A single tryptophan stands out among the helices, strand and loops of this site on the Roadblock/LAMTOR2 domain-containing protein of Nitrososphaera viennensis.

The target sequence: MHVGELSLEWLVKSHNDILIAALLEAEKPLDWYVREGMPVPNEETWRQMIIKVQLIMSMVKDASGYLGDFKHLSVQHELAVVRLFPVGRKKVLCIVSKPEPESKIIGLIREFITRINDL

The starting binder, a nanobody: QVQLQESGGGLVQAGGSLRLSCAASGSSLSNLLVTWYRQAPGKQREWVATMDEGGTPDYASSVEGRFTLSRDNAKNTVYLQMNSLKPEDTAVYYCNLPVGRFFYWGQGTQVTVSS

Here is the predicted structure of the unmutated complex.
């Protein structure tokens, strides 16, 4: 019988459609995992993307007073879906996945967020 | 302490069926994410199916329509019903269970599909 600690690697490997997971806070990634063979931005590109993610998240949270709590943002590209999930007050989990029906992996990702945020 | 036991593997002819079991002790499966993986000799571990906490299943395209997840909360056991088996399904099958900040898996159960 084997034991491991939950991680972004575990999340990516728990479903073939998940390609990249990154946990972001402020201007830097706290952690990330990229499925083997996937292209990754260099550090400068990562930093620019994180800043833009923070701006986007701020904009969508402004509607919470009217629409209820913000759950996640999904951005559909031809070859991938990028999803942004709030984690606590200051963190964002960024998930890049294959193009698929949105509901297939969201439950898995939300369960993961609950477990890493249970402190 | 959490413990997992995979069982139900065996030798079966192509087109046949097997039902794998993942029995847990030290934690309830009734509200946990459960994932099945398989690994053939010399190959990387492959995702097969996941049942999320709400009980919604999802399957790899290679097994969709042939494999079915189910859960028996009274026995604290998750089942993987495997129908229309192919030689390509030959592998050791593992179940994976996250509990708290950890995840667990057992020794696996061998499935061998002859042509």
């Amino acid at each position: 019988m084997h034991v491991g600690e939950l991680s972004l690697e575990w999340l990516v490997k728990s479903h073939n459609d998940i390609l990249i997971a990154a946990l972001l806070e402020a201007e830097k990634p706290l952690d990330w995992y990229v499925r083997e063979g996937m292209p990754v931005p260099n550090e400068e590109t990562w930093r620019q993307m994180i800043i833009k993610v923070q701006l986007i998240m701020s904009m969508v949270k402004d509607a919470s007073g009217y629409l209820g709590d913000f759950k996640h943002l999904s951005v559909q590209h031809e070859l991938a879906v990028v999803r942004l999930f709030p984690v606590g007050r200051k963190k964002v989990l960024c998930i890049v996945s294959k193009p698929e029906p949105e509901s297939k992996i969201i439950g898995l990702i939300r369960e993961f967020i609950t477990r890493i945020n249970d402190l | 302490q959490v413990q997992l036991q995979e069982s139900g593997g065996g030798l079966v002819q192509a087109g046949g069926s097997l039902r794998l079991s993942c029995a847990a002790s030290g934690s309830s499966l009734s509200n946990l994410l459960v994932t099945w993986y398989r690994q053939a000799p010399g190959k990387q571990r492959e995702w097969v199916a996941t049942m999320d906490e709400g009980g919604t299943p999802d399957y790899a395209s290679s097994v969709e329509g042939r494999f079915t997840l189910s859960r028996d909360n009274a026995k604290n056991t998750v089942y993987l019903q495997m129908n229309s088996l192919k030689p390509e399904d030959t592998a050791v099958y593992y179940c994976n269970l996250p509990v708290g900040r950890f995840f667990y898996w057992g020794q696996g159960t061998q499935v061998t599909v002859s042509s």

All structures and outcomes here come from computation, not from experiment. Residues are numbered sequentially along each chain, not by an antibody scheme. Every replacement is in the binder, whose binding loops are CDR1, CDR2 and CDR3. Each variant is built on the running best, which changes only when a variant comes out ahead.

## Variant 1: Positions 58 and 102

The starting binder has no reliable placement on the target, so its contacts are unknown. What do D58L and F102Y do?

The variant comes out behind in the prediction. Its placement is also uncertain, so contacts cannot explain why.

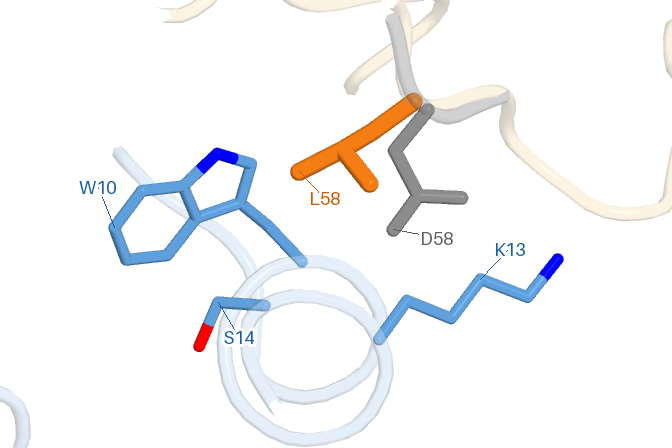
D58L near target W10, K13 and S14, with the old binder laid onto the new pose, the old side chain gray, the new orange and target residues blue. The close-ups each come from a single predicted structure, whose polar contacts are dashed; the text counts only contacts that most of the models share.

## Variant 2: Positions 52, 58 and 102

With the old contacts still unknown, how do D52T, D58E and F102I fare?

They too come out behind in the prediction, again with no dependable interface to interpret.

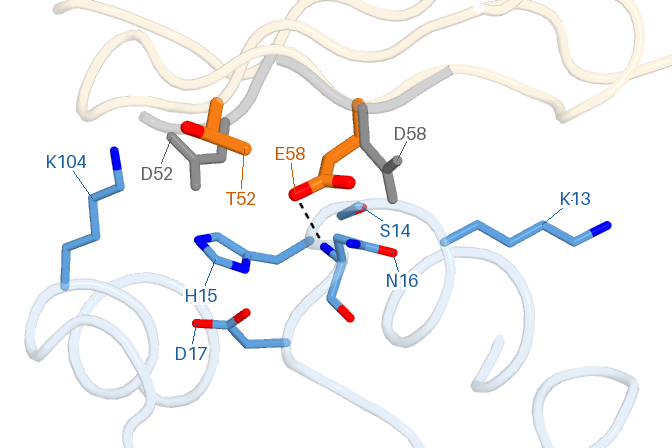
D58E and D52T near target K13 to D17 and K104, with the old binder laid onto the new pose.

## Variant 3: Positions 53 and 57

What happens when E53S and P57T take an acid and a proline out of the unplaced CDR2?

The prediction puts this variant far ahead, and it becomes the running best. The binder now has a defined position, where S53 hydrogen-bonds to target E111 and T57 grazes target K104. Removing a negative charge near E111 may relieve repulsion, and losing proline may free the backbone, but neither replacement is tested alone.

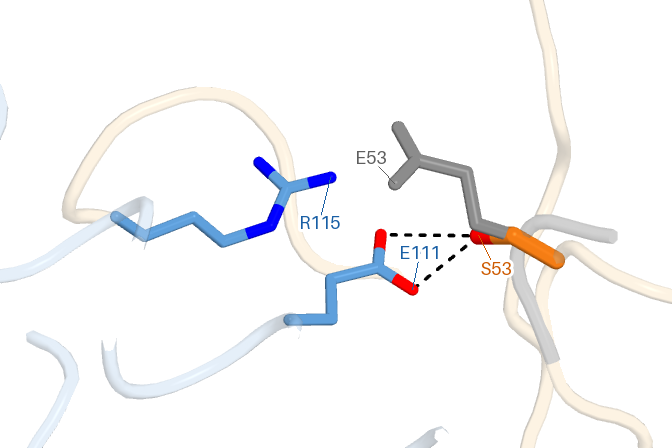
E53S beside target E111 and R115.

## Variant 4: Positions 53 and 96

Binder S53 hydrogen-bonds to target E111, and binder N96 to the site's tryptophan, W10. What follows from S53N and N96G?

The pair comes out far behind in the prediction. N53 keeps the E111 bond, but G96 makes no lasting contact, and binder Y37 and T50 lose their bonds to the backbone of target K13 and S14. Glycine has no side chain to offer W10, which may loosen the surrounding patch.

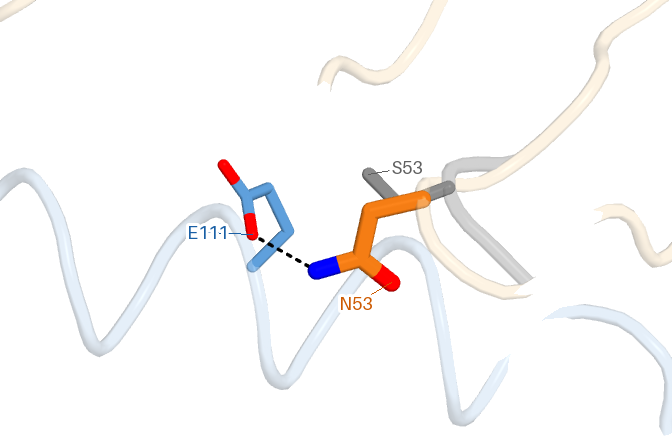
S53N beside target E111.

## Variant 5: Positions 58, 99 and 102

Binder D58 bonds to target H15 and lies against K104, close to the like-charged D17. Binder V99 grazes target R115, and binder F102 covers target V3, G4 and E5. How do D58S, V99T and F102Y compare?

In the prediction they fall far behind. The binder can no longer be placed reliably, so no single replacement can be blamed.

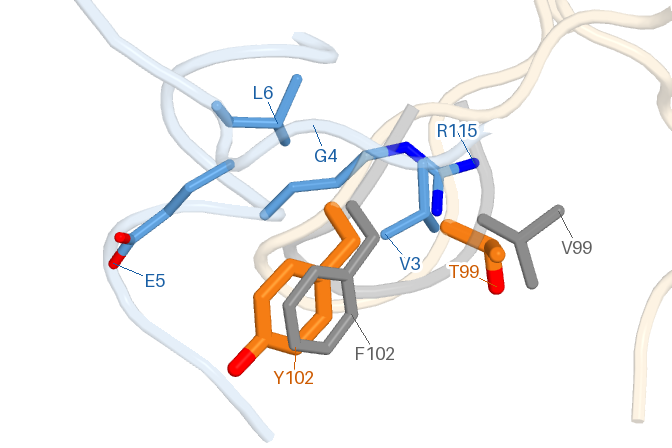
F102Y and V99T with target V3 to L6 and R115.

## Variant 6: Positions 103 and 104

Binder F103 pairs its backbone with target G4 and rests against E5, L6 and W10, while binder Y104 meets target M1 and V3. What comes of F103W and Y104S?

This variant lands far behind in the prediction, with no trustworthy pose. Enlarging one ring and removing the next may spoil the fit along the target's strand.

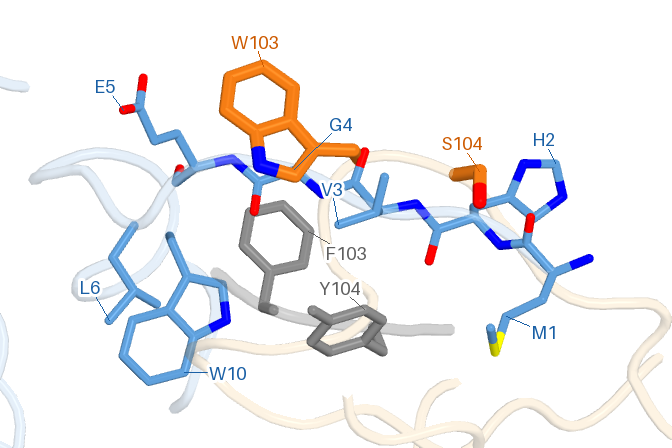
F103W and Y104S laid onto the earlier pose, with target M1 to L6 and W10.

## Variant 7: Positions 33, 52 and 101

Binder L33 leans on target L108 and E111, and binder D52 brushes target G107 and L108. Binder R101 bonds to the backbones of target L6 and I116 and touches L119. Where do L33I, D52Y and R101K leave the design?

They leave it far behind in the prediction, its placement uncertain. Tyrosine's bulk or lysine's shorter reach could be responsible.

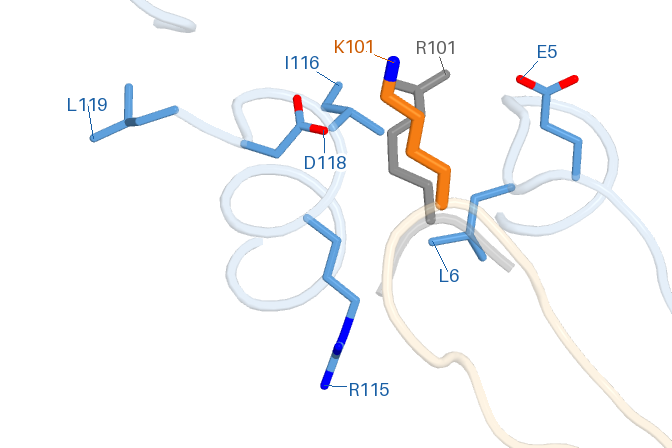
R101K among target L6, I116 and L119.

## Variant 8: Positions 100 and 104

The backbone of binder G100 bonds to target R115, and binder Y104 lies on target M1 and V3. What is the effect of G100S and Y104Q?

The prediction places the pair far behind and settles on no clear pose. The loop may need glycine's flexibility, tyrosine's ring or both.

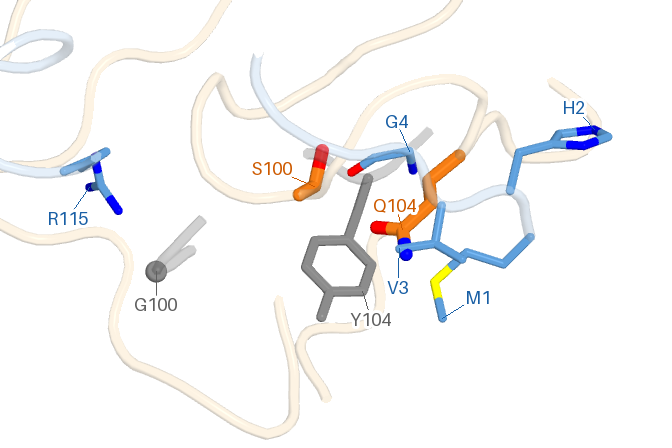
G100S and Y104Q laid onto the earlier pose, with target M1 to G4 and R115.

## Variant 9: Positions 96, 98 and 101

Binder N96 bonds to target W10, binder P98 nestles against target L6, W10 and R115, and binder R101 holds target L6 and I116. How does CDR3 respond to N96L, P98E and R101D?

The variant comes out far behind in the prediction. No interface is dependable, but two new acids may be poorly suited to this largely hydrophobic patch.

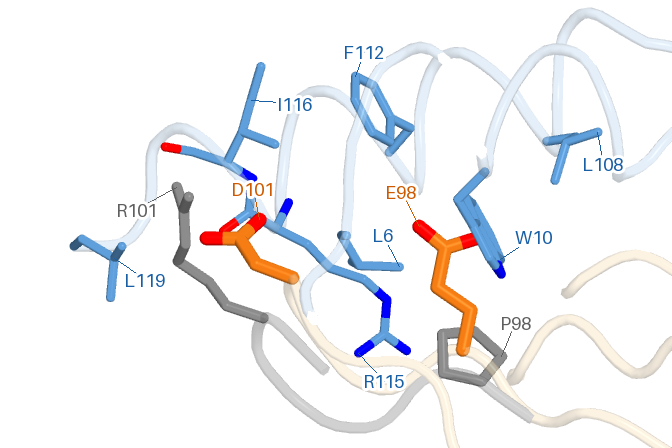
R101D and P98E laid onto the earlier pose, with target L6, W10, R115 and I116.

## Variant 10: Positions 31 and 102

Binder N31 has no consistent partner, while binder F102 covers target V3, G4 and E5. What do N31H and F102Y bring?

They come out about level in the prediction and are not kept. H31 also finds no partner, and Y102 covers the same stretch, suggesting that either aromatic ring serves there.

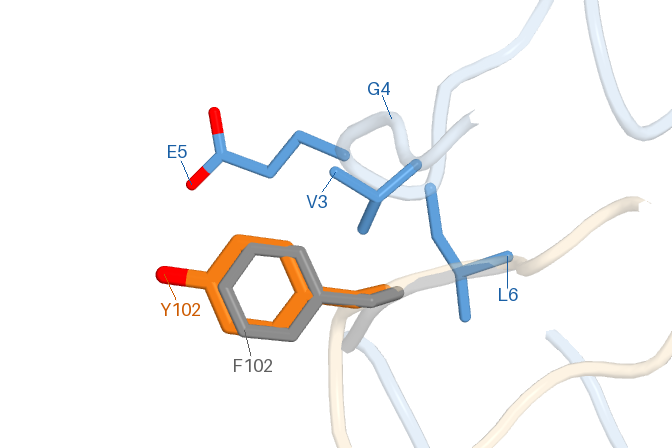
F102Y along target V3 to L6.

## Variant 11: Positions 33, 52, 53 and 104

Binder L33, D52 and S53 face the target helix carrying G107, L108 and E111, and binder Y104 meets target M1 and V3. What if L33Q, D52G, S53G and Y104H arrive together?

The result is far behind in the prediction, without a settled pose. Adjacent glycines may make CDR2 too flexible, and glutamine may cost hydrophobic contact.

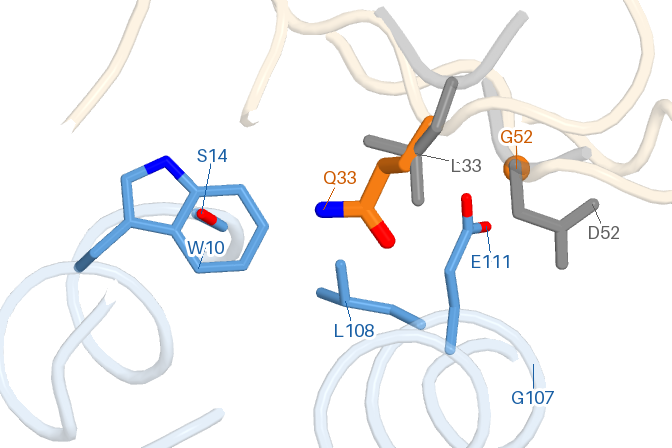
L33Q and D52G laid onto the earlier pose, with target W10, G107, L108 and E111.

## Variant 12: Positions 33, 96 and 101

Binder L33 touches target L108 and E111, binder N96 bonds to target W10, and binder R101 to target L6 and I116. How do L33Y, N96Q and R101Y fare?

Together they come out far behind in the prediction. Each changes a contacting side chain's shape, but with no reliable placement the cause stays open.

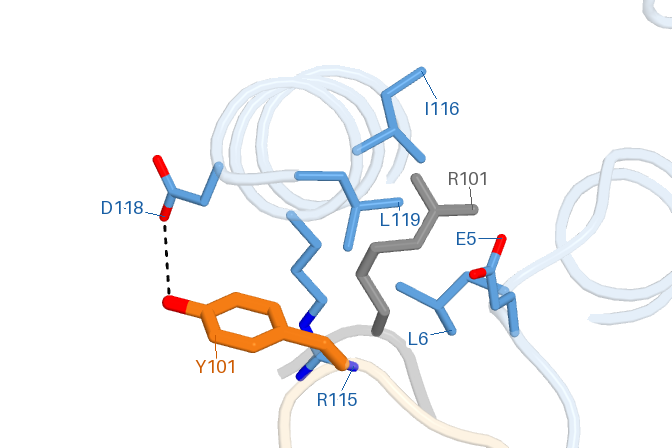
R101Y among target L6, I116 and L119.

## Variant 13: Positions 56, 57, 58 and 101

Binder T56, T57 and D58 gather around target K104, with D58 also bonding to target H15. Binder R101 holds target L6 and I116. What do T56V, T57D, D58Y and R101S yield?

The prediction leaves this variant far behind, with its position unresolved. Losing the side-chain hydrogen bonds of two loops at once is one possible reason.

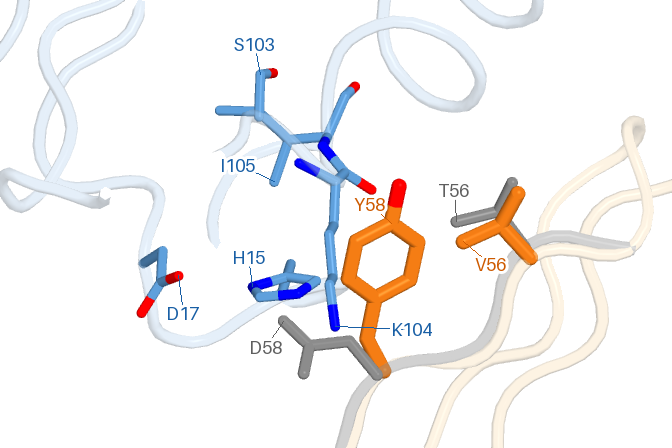
D58Y and T56V laid onto the earlier pose, with target H15, D17 and K104.

## Variant 14: Positions 52, 98, 102 and 103

Binder D52 brushes target G107 and L108, and binder P98 sits against target L6, W10 and R115. Binder F102 and F103 line the target's strand around G4. What results from D52L, P98A, F102Y and F103E?

This variant comes out ahead in the prediction, and all four replacements enter the running best. L52 now presses against target G107, L108 and E111, and A98 keeps a backbone bond to target R115. Y102 touches target E5, while E103 retains the backbone pairing with target G4 and contact with L6 and W10. Binder Y37 shifts its hydrogen bond from target K13 to S14. Leucine plausibly suits the nonpolar helix surface better than aspartate, though its share cannot be isolated.

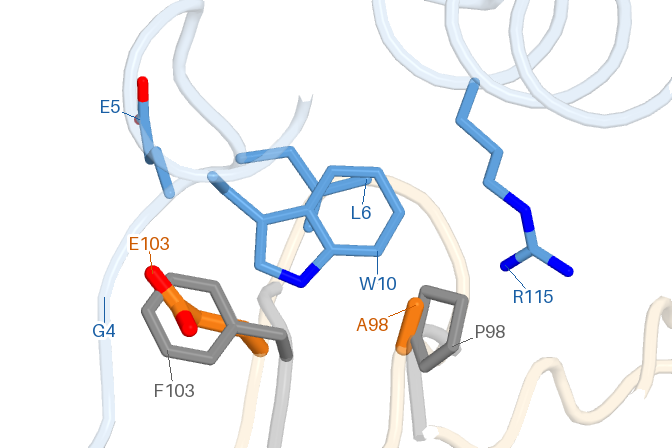
F103E and P98A with target G4, L6, W10 and R115.

## Variant 15: Positions 33, 52 and 58

Binder L33 now meets target W10, E111 and R115, and binder L52 covers target G107, L108 and E111. Binder D58 bonds to target H15 and touches K104. How do L33I, L52R and D58Y compare?

They end up far behind in the prediction, with no credible pose. The larger side chains at 52 and 58 may crowd CDR2 against the target.

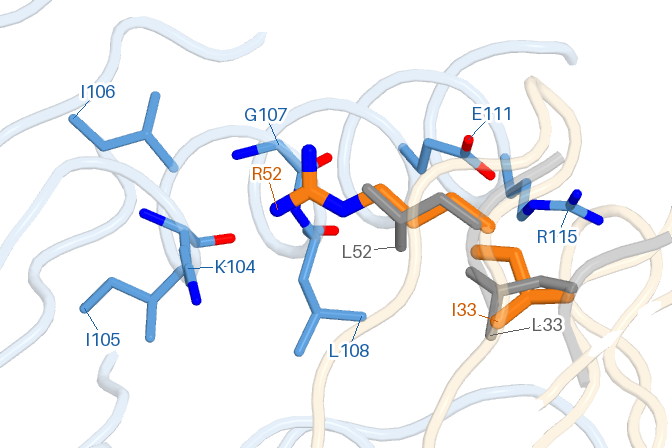
L33I and L52R laid onto the earlier pose, with target G107, L108, E111 and R115.

## Variant 16: Positions 32, 33 and 58

Binder L32 skims target R115, binder L33 meets target W10, E111 and R115, and binder D58 bonds to target H15. What follows from L32S, L33I and D58S?

The prediction puts the trio ahead, making this the running best. S32 and I33 keep their predecessors' contacts, while S58 bonds to target E102. Binder T56 and the T57 backbone engage target K104, and binder Y37 regains its bond to target K13, although binder L52 loses contact with target E111. A small, neutral side chain at 58 may help CDR2 settle near the target's acids. Yet D58S and L33I both appear in earlier variants that fall far behind, so the accompanying residues seem to matter.

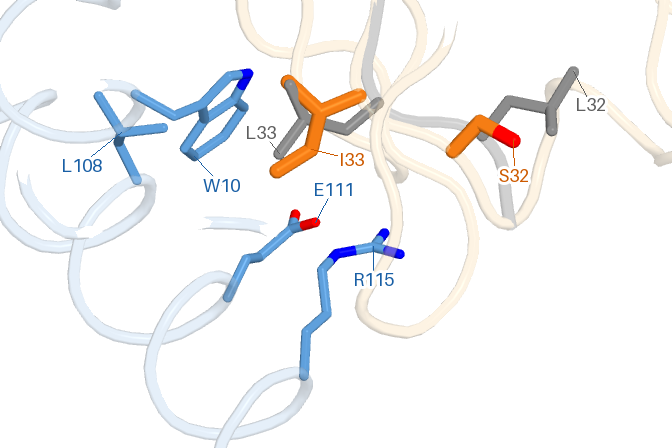
L33I and L32S with target W10, L108, E111 and R115.

## Variant 17: Positions 50 and 96

Binder T50 hydrogen-bonds to the backbone of target S14, and binder N96 to target W10. What happens with T50H and N96V?

In the prediction the pair comes out far behind. H50 keeps the bond and adds contact with target H15 and L108, but V96 has no stable partner. Binder Y37 loses its bond to target K13, binder T56 leaves target K104, and binder S58 switches from target E102 to H15. Valine's side chain cannot hydrogen-bond to W10, a likely cost, and histidine's bulk may also shift CDR2.

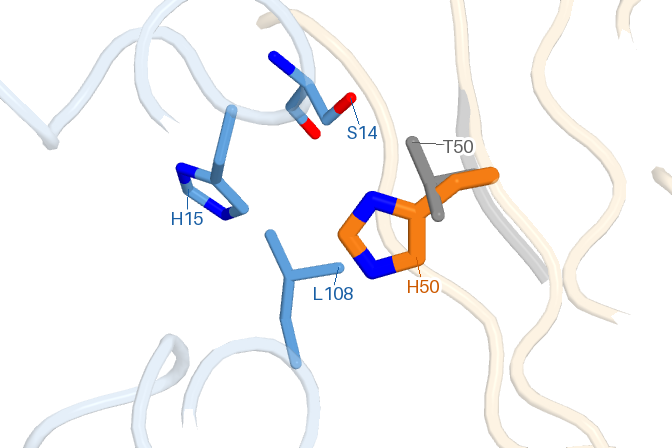
T50H beside target S14, H15 and L108.

## Variant 18: Positions 33, 96 and 99

Binder I33 rests on target W10, E111 and R115, binder N96 bonds to W10, and binder V99 grazes R115. Where do I33T, N96S and V99P lead?

The variant comes out behind in the prediction. T33 gains bonds to target E111 and R115, the P99 backbone to R115, and binder E103 to target W10. However, S96 only brushes W10, and binder Y37 and G100 lose their bonds to target K13 and R115. The new bonds apparently do not repay what is lost.

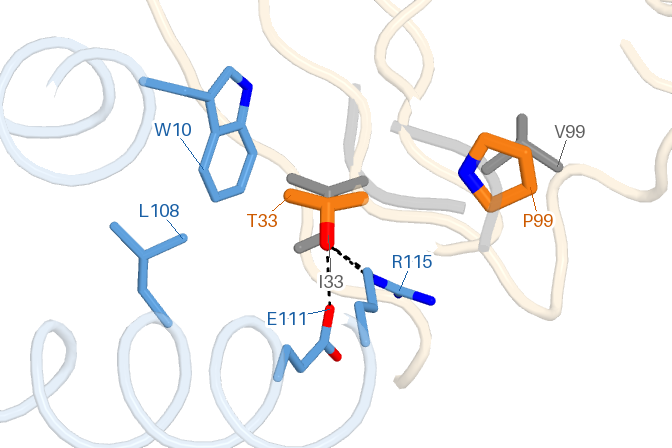
I33T and V99P with target W10, L108, E111 and R115.

## The overall best

Variant 16 is the best design, far ahead of the start in the prediction. It carries L32S, L33I, D52L, E53S, P57T, D58S, P98A, F102Y and F103E.

Its sequence: QVQLQESGGGLVQAGGSLRLSCAASGSSLSNSIVTWYRQAPGKQREWVATMLSGGTTSYASSVEGRFTLSRDNAKNTVYLQMNSLKPEDTAVYYCNLAVGRYEYWGQGTQVTVSS

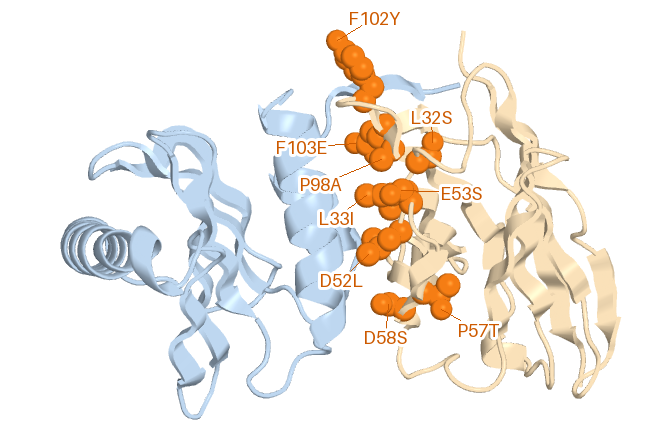
The final complex, with the target pale blue, the binder pale orange and side chains that differ from the start as orange spheres.

## What the predictions favor

Every variant combines replacements, so preferences at single positions are inferences. Around target W10 and R115, the predictions favor a hydrogen-bonding asparagine at binder position 96, an aliphatic side chain at 33 and compact residues at 98 and 100. Binder Y37, W47 and T50 add hydrogen bonds to target K13 and S14.

Along the target's first strand, they favor backbone pairing of binder R101, E103 and W105 with target L6, G4 and H2, supported by aromatic rings at 102 and 104. In the final model, binder R101 also forms a salt bridge with target E5.

In CDR2, they favor leucine at 52 against target G107 and L108, threonines at 56 and 57 beside target K104, and small, uncharged hydrogen-bonding residues at 53 and 58, facing target E111 and E102.

The predictions argue against acids facing those glutamates and against very bulky residues at 52 or 58. They also argue against replacing binder N96, R101 or Y104, since every variant that does so comes out behind.